# Shaping an antibody against a bacterial cytidine deaminase

The surface this antibody covers on a bacterial cytidine deaminase consists of a helix near the start of the enzyme's chain and the loops around it. It mixes lysine, arginine and glutamate side chains with more hydrophobic ones.

Target sequence: MNKEWKRLYEEAMSVLNPHDVSNKMWVGSVASAVLTKKGNIYKGICIDTDGSIGMCAERNALSTMLTYGESEITKVVSVYKDGNIIPSCGICREFMMHLGGDVENIEILLDKEGRTTRLIDLMPEYPRHK

Starting antibody Fv: VH: DVQLQESGPSLVKPSQTLSLTCSVTGDLKNGYLLSWIRKFPGNRLEYMGYVLGDGTTGYNPSLKSRISITRDTSKNQYYLDLNSVTTEDTATYYCANHLLEYWGQGTLVTVSA VL: DIVLTQSPATLSVTPGNSVSLSCRASQSDDIVIHWYQQKSHESPRLLIKFDTELVSGIPSRFSGSGSGTDFTLSINSVETEDFGMYFCQQNDIDDRTFGGGTKLEIK

A model of the two together, with the target as the first chain:
Amino acid sequence: MNKEWKRLYEEAMSVLNPHDVSNKMWVGSVASAVLTKKGNIYKGICIDTDGSIGMCAERNALSTMLTYGESEITKVVSVYKDGNIIPSCGICREFMMHLGGDVENIEILLDKEGRTTRLIDLMPEYPRHK
Amino acid sequence: DVQLQESGPSLVKPSQTLSLTCSVTGDLKNGYLLSWIRKFPGNRLEYMGYVLGDGTTGYNPSLKSRISITRDTSKNQYYLDLNSVTTEDTATYYCANHLLEYWGQGTLVTVSA
Amino acid sequence: DIVLTQSPATLSVTPGNSVSLSCRASQSDDIVIHWYQQKSHESPRLLIKFDTELVSGIPSRFSGSGSGTDFTLSINSVETEDFGMYFCQQNDIDDRTFGGGTKLEIK
């Protein structure tokens, strides 16, 4: 894991705090950090509910990024509460394909050993005319 | 602003359990994540372990058989228990946030017969 | 485990002069170093995070540098308030270790 990835991992860990908000909502079992093309980092936590209303940590971080006027990322990491890295789910992968810039080459960290892949390599047969 | 304050006995006898409390006021930037660190005579620092908001813990392997870190969310308090202490456990004990940005004032615990 | 070796153990300096404190890691792969100051009777204070990033409120005379296994904390024009212990630290959920420290003292 190179220095930039280690920083992103530490930033995700900085908001990783699994806890209950209420008897219907629990948050923070996953945390995510994204690195923008401009070099800024945005972070987010997952939100889970009894009613199947949820928000992935990645989309939480990306929503904040979009709120502050940025739309291009280069790297994303997501961390589960046991400290292990998990790849983005299908909804988050599709969401990232709609961002600005070179979305196919967004790097996704796969493990603590530093294996990475490109977003497009997790999306076989993706239609490339959008 | 966040303030962390350690409390507990300053003297513990060998073979007993060292028990400390960290009281947190204000909002931790990193949620309820809390770490314990100690400084030995001679200025060596040792990271002891952490507890997450759901009670998940991680411990320094050298302490794993003797250490317990717990929390009480209703009191914003965090606890360190270190069993079977010896004089080598004499140190200043600190609590800090998960990224070690905010530290308590520290409390000296002497283990002596 | 990552071992952080700091040198020298003690560094004597006259106020106004500049110094460099060394931290060497036992492994070379992309380690990230944070730097702390601890003055007498105080808690550690974070100075530099992620090798080079100065923490808000820390004087600009402090700077961090390094790559691979060799990292340096530099203090330009040391002031009397700067004397104390300095620690390097790596911060990972699985492995968190401190260097042995460098004592900065008046010459």

The prefixes H: and L: mark the antibody's heavy and light chains, and unprefixed residues belong to the target. Numbering runs sequentially along each chain rather than following an antibody scheme. Every structure and outcome here comes from computation, with nothing measured in a laboratory. Each design is built on the best design so far and compared with it.

## H:Thr56Asp and L:Ile31Ser

Problem: H:Thr56 grazes Lys81, and L:Ile31 grazes Lys3 and Lys6. What do aspartate and serine do beside these lysines?

Solution: The design ranks about the same, so the starting antibody stays. H:Asp56 forms a salt bridge with Lys81, while L:Ser31 only brushes Lys3. An exposed ion pair may gain little over contact with water, or the two mutations may cancel.

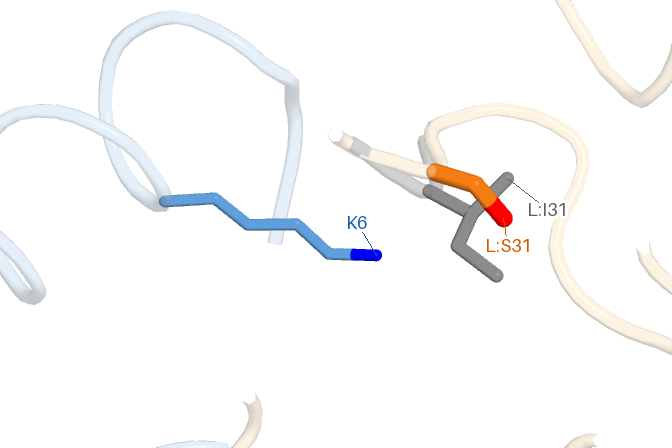
L:Ile31Ser is shown near Lys6, with the old side chain gray, the new one orange and the target blue, as in all close-ups. Each close-up shows one of several predicted models, with close polar atoms joined by dashes; the text goes by what most predictions agree on, which may be fewer bonds.

## H:Asn30Asp, L:Asp51Phe and L:Glu53Gly

Problem: H:Asn30 lightly touches Asn17, while L:Asp51 and L:Glu53 form salt bridges with Lys3 and Arg7. How does moving acidity from the light chain to the heavy chain fare?

Solution: It ranks far worse and is dropped. No reliable binding pose emerges. Phenylalanine and glycine cannot pair with the helix's positive charges, a plausible cause, though no mutation is tested alone.

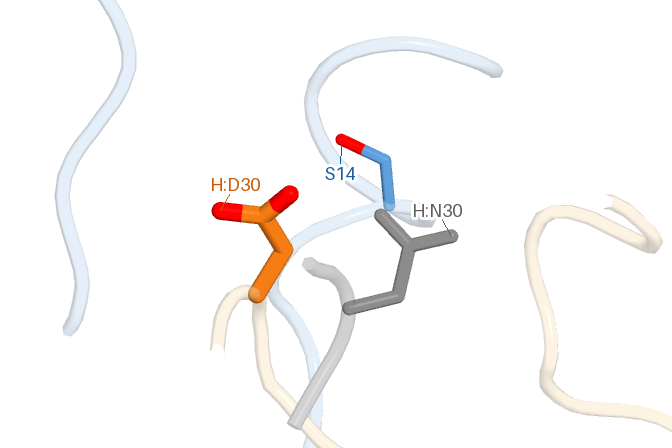
H:Asn30Asp is shown with Ser14.

## H:Asp54Ser and L:Asn91His

Problem: H:Asp54 packs on Pro18, shares a backbone hydrogen bond with it and forms a salt bridge with Lys81. L:Asn91 rests on Glu10. What follows from a smaller, neutral residue at the first site and a ring at the second?

Solution: This pair ranks better and is carried forward. The pose shifts: H:Ser54 hydrogen-bonds to the Lys81 backbone, and L:His91 still packs on Glu10. H:Tyr32 now lies against Leu16 and Pro18 and also bonds to the Lys81 backbone. Meanwhile H:Leu52 leaves Pro18, H:Gly53 loses its bond to Asn17, and H:Leu99 leaves Ser14. The newly seated tyrosine may outweigh these losses, but neither mutation can take sole credit.

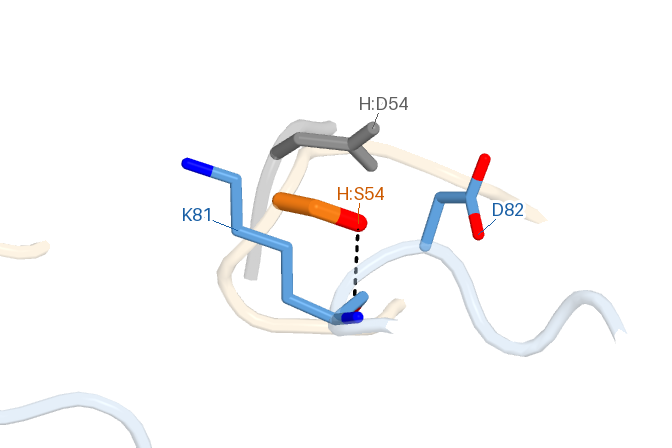
H:Asp54Ser is shown with Lys81 and Asp82, the earlier binder superimposed on this design's pose.

## H:Leu99Thr, L:Asp30Leu and L:Phe50Met

Problem: H:Leu99 just reaches Glu10. L:Asp30 packs on Asn2 and bonds to Lys6 through its backbone, and L:Phe50 covers Arg7 and Glu10. Can threonine, leucine and methionine take over?

Solution: The result ranks far worse, has no dependable pose and is set aside. Methionine lacks a flat ring to lay on the helix, and leucine puts a greasy group near lysines. Either could contribute.

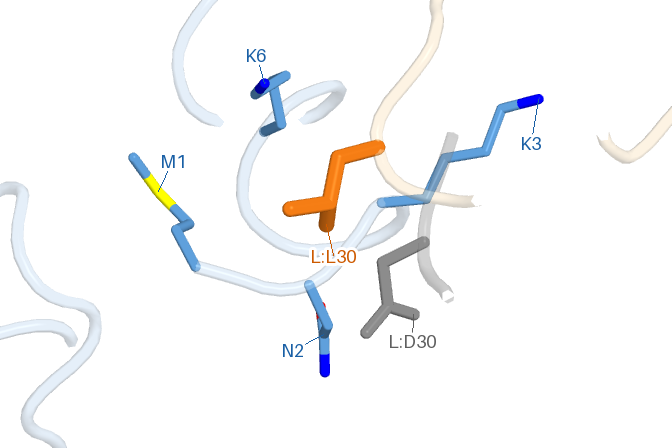
L:Asp30Leu is shown with Met1, Asn2, Lys3 and Lys6.

## H:Lys29Arg and L:Ile93Val

Problem: H:Lys29 skims Asn17, and L:Ile93 packs on Met1, Tyr9 and Lys112. Do two conservative swaps register?

Solution: The ranking is essentially unchanged, and neither is kept. H:Arg29 also skims Asn17. L:Val93 loses Tyr9 here but retains Met1 and Lys112, so a shorter hydrophobic side chain appears sufficient.

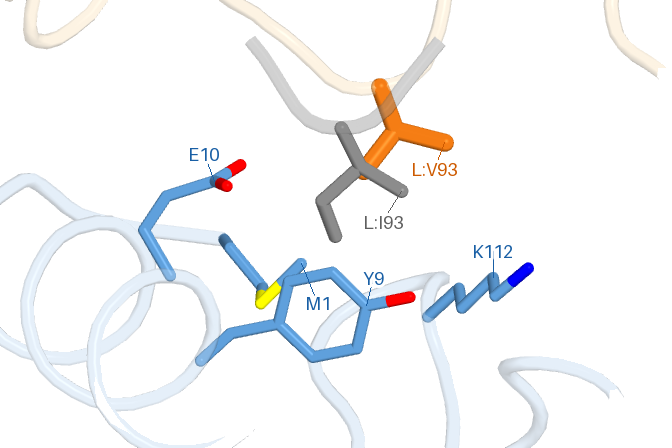
L:Ile93Val is shown with Met1, Tyr9, Glu10 and Lys112.

## H:Tyr32Leu, H:Leu52Trp, H:Leu99Phe and L:Ile93Thr

Problem: H:Tyr32 packs on Leu16, Asn17, Pro18 and Lys81 and bonds to the Lys81 backbone. H:Leu52 meets Asp82, H:Leu99 grazes Glu10, and L:Ile93 sits against Met1, Tyr9 and Lys112. What happens when aromatic bulk is redistributed and L:Ile93 turns polar?

Solution: The design ranks far worse and is discarded. H:Trp52 packs on Met13, Asp82 and Gly83, and H:Phe99 on Glu10, Met13 and Ser14. However, H:Leu32 hardly reaches Leu16, and L:Thr93 loses Lys112. The bonds from H:Ser54 and H:Thr56 to the Lys81 and Asp82 backbone vanish, as does the packing of H:His98 on Ser14. Extra bulk apparently cannot replace the tyrosine and this hydrogen-bond network.

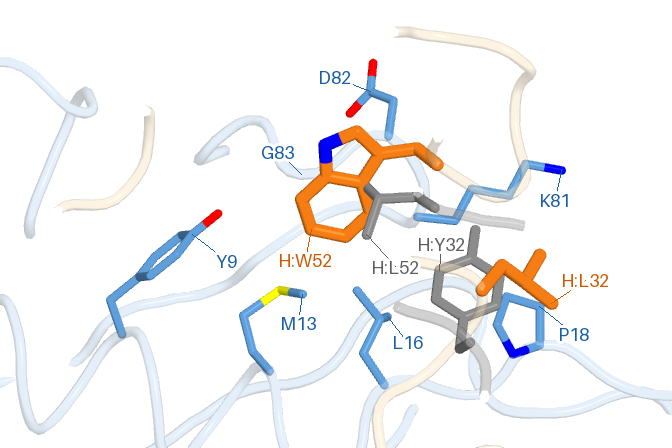
H:Leu52Trp and H:Tyr32Leu are shown with Tyr9, Met13, Leu16, Pro18, Lys81, Asp82 and Gly83.

## L:Val32Arg and L:Phe50Tyr

Problem: L:Val32 packs against Lys3 and Lys6, and L:Phe50 against Arg7 and Glu10. How does the helix receive an arginine and an added hydroxyl?

Solution: With no convincing pose, the pair ranks far worse and is left behind. Arginine probably crowds and repels the lysines, although the tyrosine may share the blame.

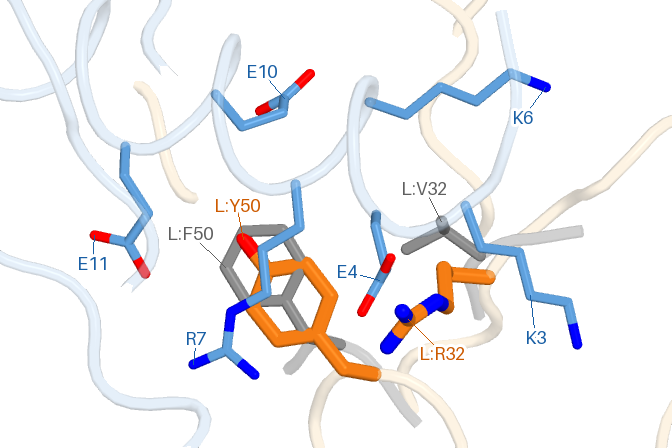
L:Val32Arg and L:Phe50Tyr are shown with Lys3, Glu4, Lys6, Arg7, Glu10 and Glu11.

## H:Lys29Arg, L:Ile31Val and L:Ile93Val

Problem: H:Lys29 grazes Asn17, L:Ile31 now bonds to Lys3 through its backbone, and L:Ile93 packs on Met1, Tyr9 and Lys112. Does adding another valine to the earlier conservative pair matter?

Solution: The trio ranks about level, leaving the best design so far in place. H:Arg29 brushes Ser14 and Asn17, and both valines preserve the isoleucines' contacts. A backbone bond can readily survive such a small trim.

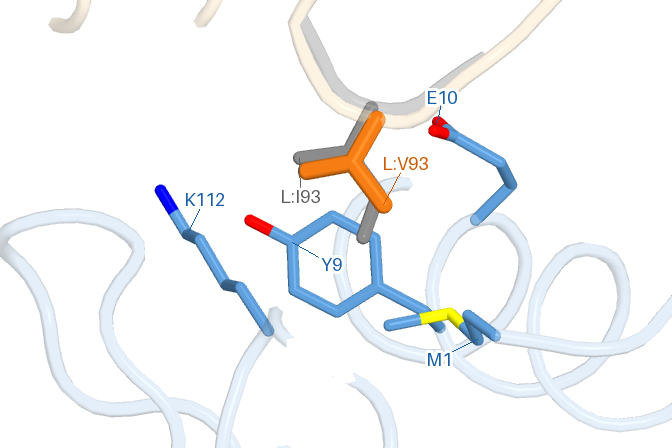
L:Ile93Val appears beside Met1, Tyr9, Glu10 and Lys112.

## H:Lys29Thr and H:Leu52Met

Problem: H:Lys29 is in faint contact with Asn17, and H:Leu52 packs on Asp82. What do a short polar residue and a flexible hydrophobic one offer?

Solution: The ranking hardly moves, and the mutations are not retained. H:Thr29 still grazes Asn17. H:Met52 adds Met13 and Gly83, but H:Thr56 loses its bond to the Asp82 backbone and H:His98 leaves Ser14. Gains and losses seem to balance.

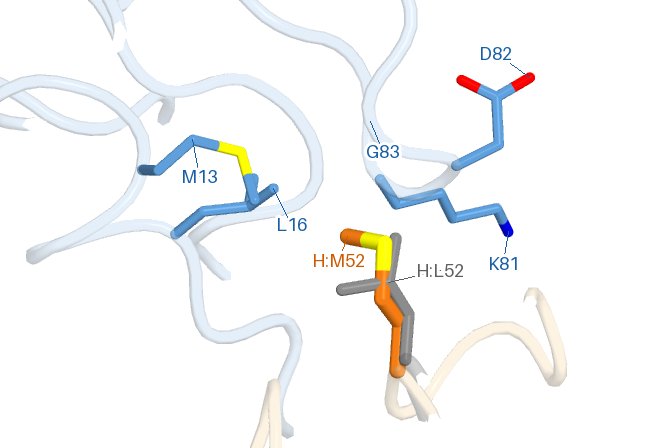
H:Leu52Met is shown with Met13, Leu16, Lys81, Asp82 and Gly83.

## H:Lys29Arg, H:Gly31Ala and L:Ile31Val

Problem: H:Lys29 grazes Asn17, H:Gly31 has no lasting target contact, and L:Ile31 makes its backbone bond to Lys3. What does an alanine bring to two familiar swaps?

Solution: This combination ranks better and becomes the best design so far. H:Arg29 now packs on Asn17, L:Val31 keeps the bond, and H:Ala31 remains off the target. Alanine may stiffen the loop and help position the arginine, but it is never tested alone.

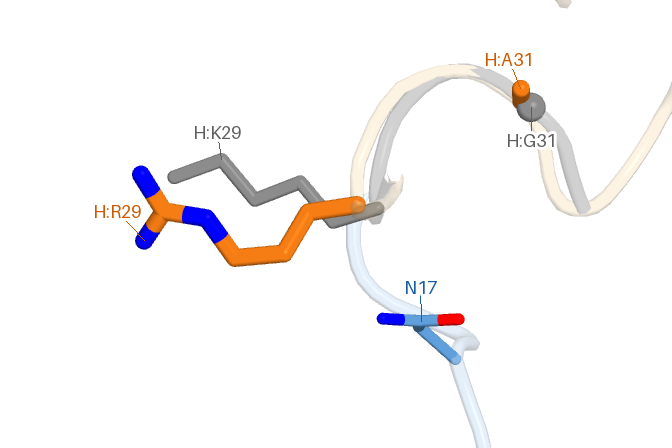
H:Lys29Arg and H:Gly31Ala are shown with Asn17.

## H:Tyr32Asn, L:Phe50Leu and L:Asp51Asn

Problem: H:Tyr32 spans Leu16 to Pro18 and Lys81, bonding to that lysine's backbone. L:Phe50 covers Arg7 and Glu10, and L:Asp51 pairs with Lys3. Can smaller or uncharged residues stand in?

Solution: The design ranks far worse and is abandoned, with no trustworthy pose. Removing both rings and a charge likely weakens the predicted hold of both chains at once.

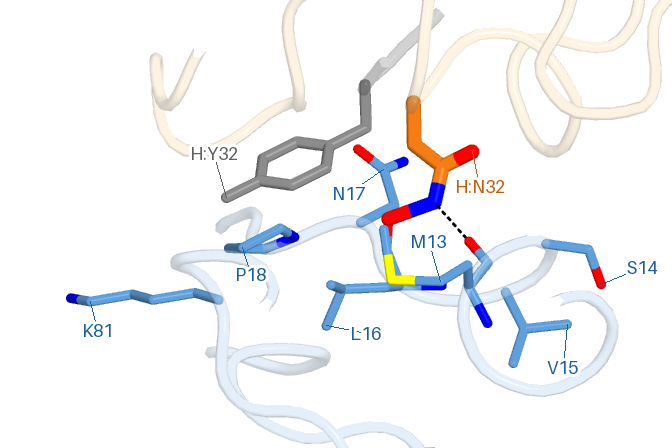
H:Tyr32Asn is shown with Met13, Ser14, Val15, Leu16, Asn17, Pro18 and Lys81.

## H:Ser54Gly, L:Asp30Leu, L:Val31Phe and L:Asp51Asn

Problem: H:Ser54 bonds to the Lys81 backbone. L:Asp30 touches Asn2, the backbones of L:Asp30 and L:Val31 bond to Lys6 and Lys3, and L:Asp51 pairs with Lys3. How does a less polar set fare?

Solution: It ranks far worse and is not adopted. Its pose is too uncertain to read contacts from. The likely costs are the missing serine hydroxyl and the loss of negative charge beside the lysines, perhaps with crowding by phenylalanine.

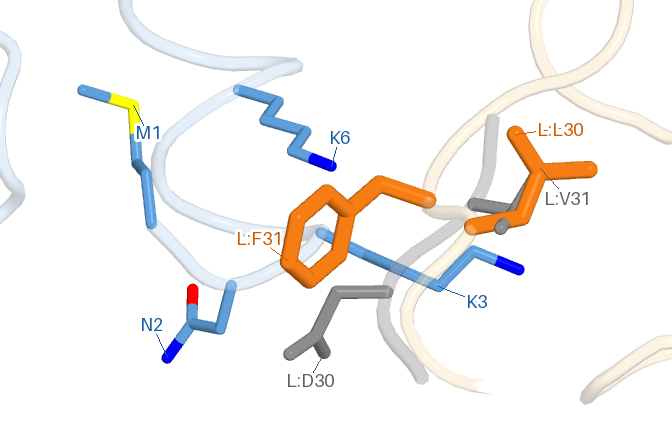
L:Asp30Leu and L:Val31Phe are shown with Met1, Asn2, Lys3 and Lys6, the variant superimposed on the earlier design's pose.

## H:Leu34Ile, H:Gly58Ala, H:Glu101Lys and L:Ile93Val

Problem: None of these heavy-chain residues steadily touches the target, while L:Ile93 packs on Met1, Tyr9 and Lys112. What comes of changes made mostly outside the interface?

Solution: The design ranks better, and all four mutations go forward. The heavy-chain replacements stay off the target, L:Val93 keeps the same partners, and L:Glu53 comes close to the like-charged Glu11. These contacts do not explain the gain, which might arise from loop shape or overall charge.

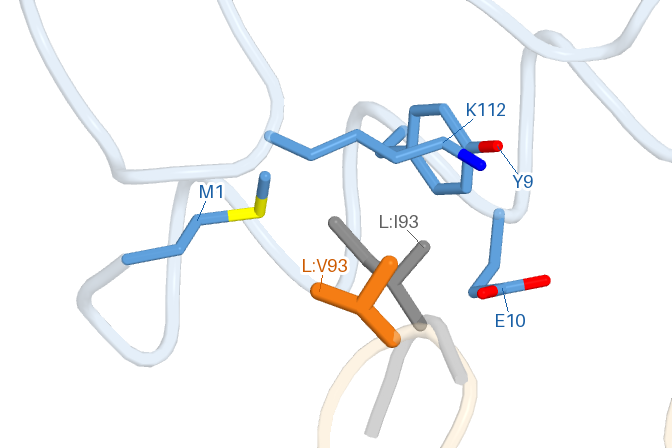
L:Ile93Val is drawn among Met1, Tyr9, Glu10 and Lys112.

## H:Ser54Gly and L:Asp51Asn

Problem: H:Ser54 bonds to the Lys81 backbone, and L:Asp51 forms a salt bridge with Lys3. What do these two mutations do without the accompanying leucine and phenylalanine?

Solution: They rank worse and are dropped. H:Gly54 loses steady contact, L:Asn51 only grazes Lys3, and the backbone bond from L:Val31 to Lys3 disappears. The hydroxyl, the charge or both seem to help seat the antibody.

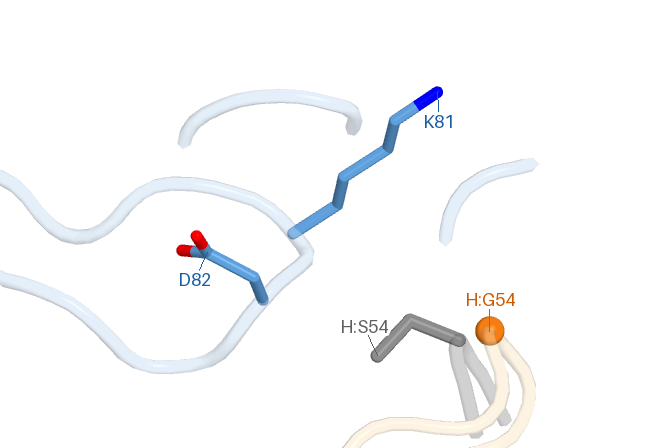
H:Ser54Gly is shown with Lys81 and Asp82.

## L:Asp30Ser and L:Glu53Trp

Problem: L:Asp30 packs on Asn2 and makes a backbone bond to Lys6. L:Glu53 pairs with Arg7 but lies near Glu11. What is the net effect of replacing both acids?

Solution: This design ranks worse, so the best design so far stands. L:Ser30 keeps the backbone bond but loses Asn2, and L:Trp53 packs on Arg7 without a salt bridge. Any relief from Glu11 apparently fails to repay the lost interactions.

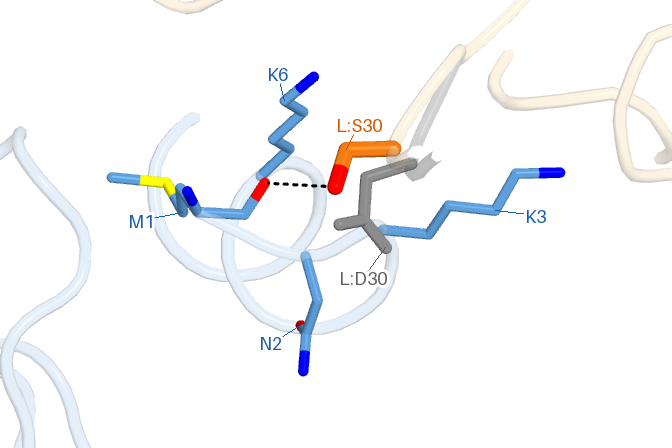
L:Asp30Ser is shown with Met1, Asn2, Lys3 and Lys6.

## What this target wants

The overall best design ranks far better than the start and has a confidently predicted interface. It carries H:Lys29Arg, H:Gly31Ala, H:Leu34Ile, H:Asp54Ser, H:Gly58Ala, H:Glu101Lys, L:Ile31Val, L:Asn91His and L:Ile93Val.

Final antibody Fv: VH: DVQLQESGPSLVKPSQTLSLTCSVTGDLRNAYLISWIRKFPGNRLEYMGYVLGSGTTAYNPSLKSRISITRDTSKNQYYLDLNSVTTEDTATYYCANHLLKYWGQGTLVTVSA VL: DIVLTQSPATLSVTPGNSVSLSCRASQSDDVVIHWYQQKSHESPRLLIKFDTELVSGIPSRFSGSGSGTDFTLSINSVETEDFGMYFCQQHDVDDRTFGGGTKLEIK

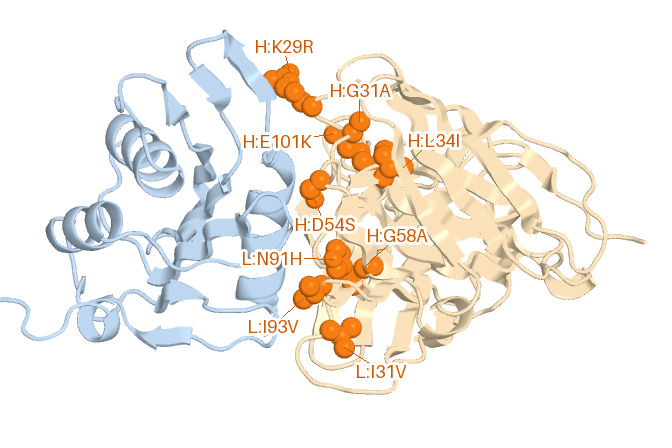
The final complex is shown with the target pale blue, the binder pale orange and side chains that differ from the start as orange spheres.

Along the helix, the predictions favor acids facing the target's positive charges: L:Asp51 for Lys3, L:Glu53 for Arg7, and L:Asp92 and neighboring L:Asp30 around Lys6. L:Asp94 likewise pairs with Lys112. Compact hydrophobic residues suit L:Val32, against Lys3 and Lys6, and L:Val93, against Met1, Tyr9 and Lys112. L:Phe50 lays its ring over Arg7 and Glu10, while L:His91 and H:His98 hydrogen-bond to Glu10.

At the loops, they favor an aromatic H:Tyr32 across Leu16 to Pro18, with small hydroxyl-bearing H:Ser54 and H:Thr56 bonding to the Lys81 and Asp82 backbone. H:Leu52 packs on Met13 and Asp82, where methionine also appears tolerated.

The predictions argue against removing the light chain's acids, putting positive charge or large greasy groups beside Lys3 and Lys6, and replacing H:Tyr32 or L:Phe50. Because every design combines mutations, these preferences are inferred from patterns and are not established for any single position.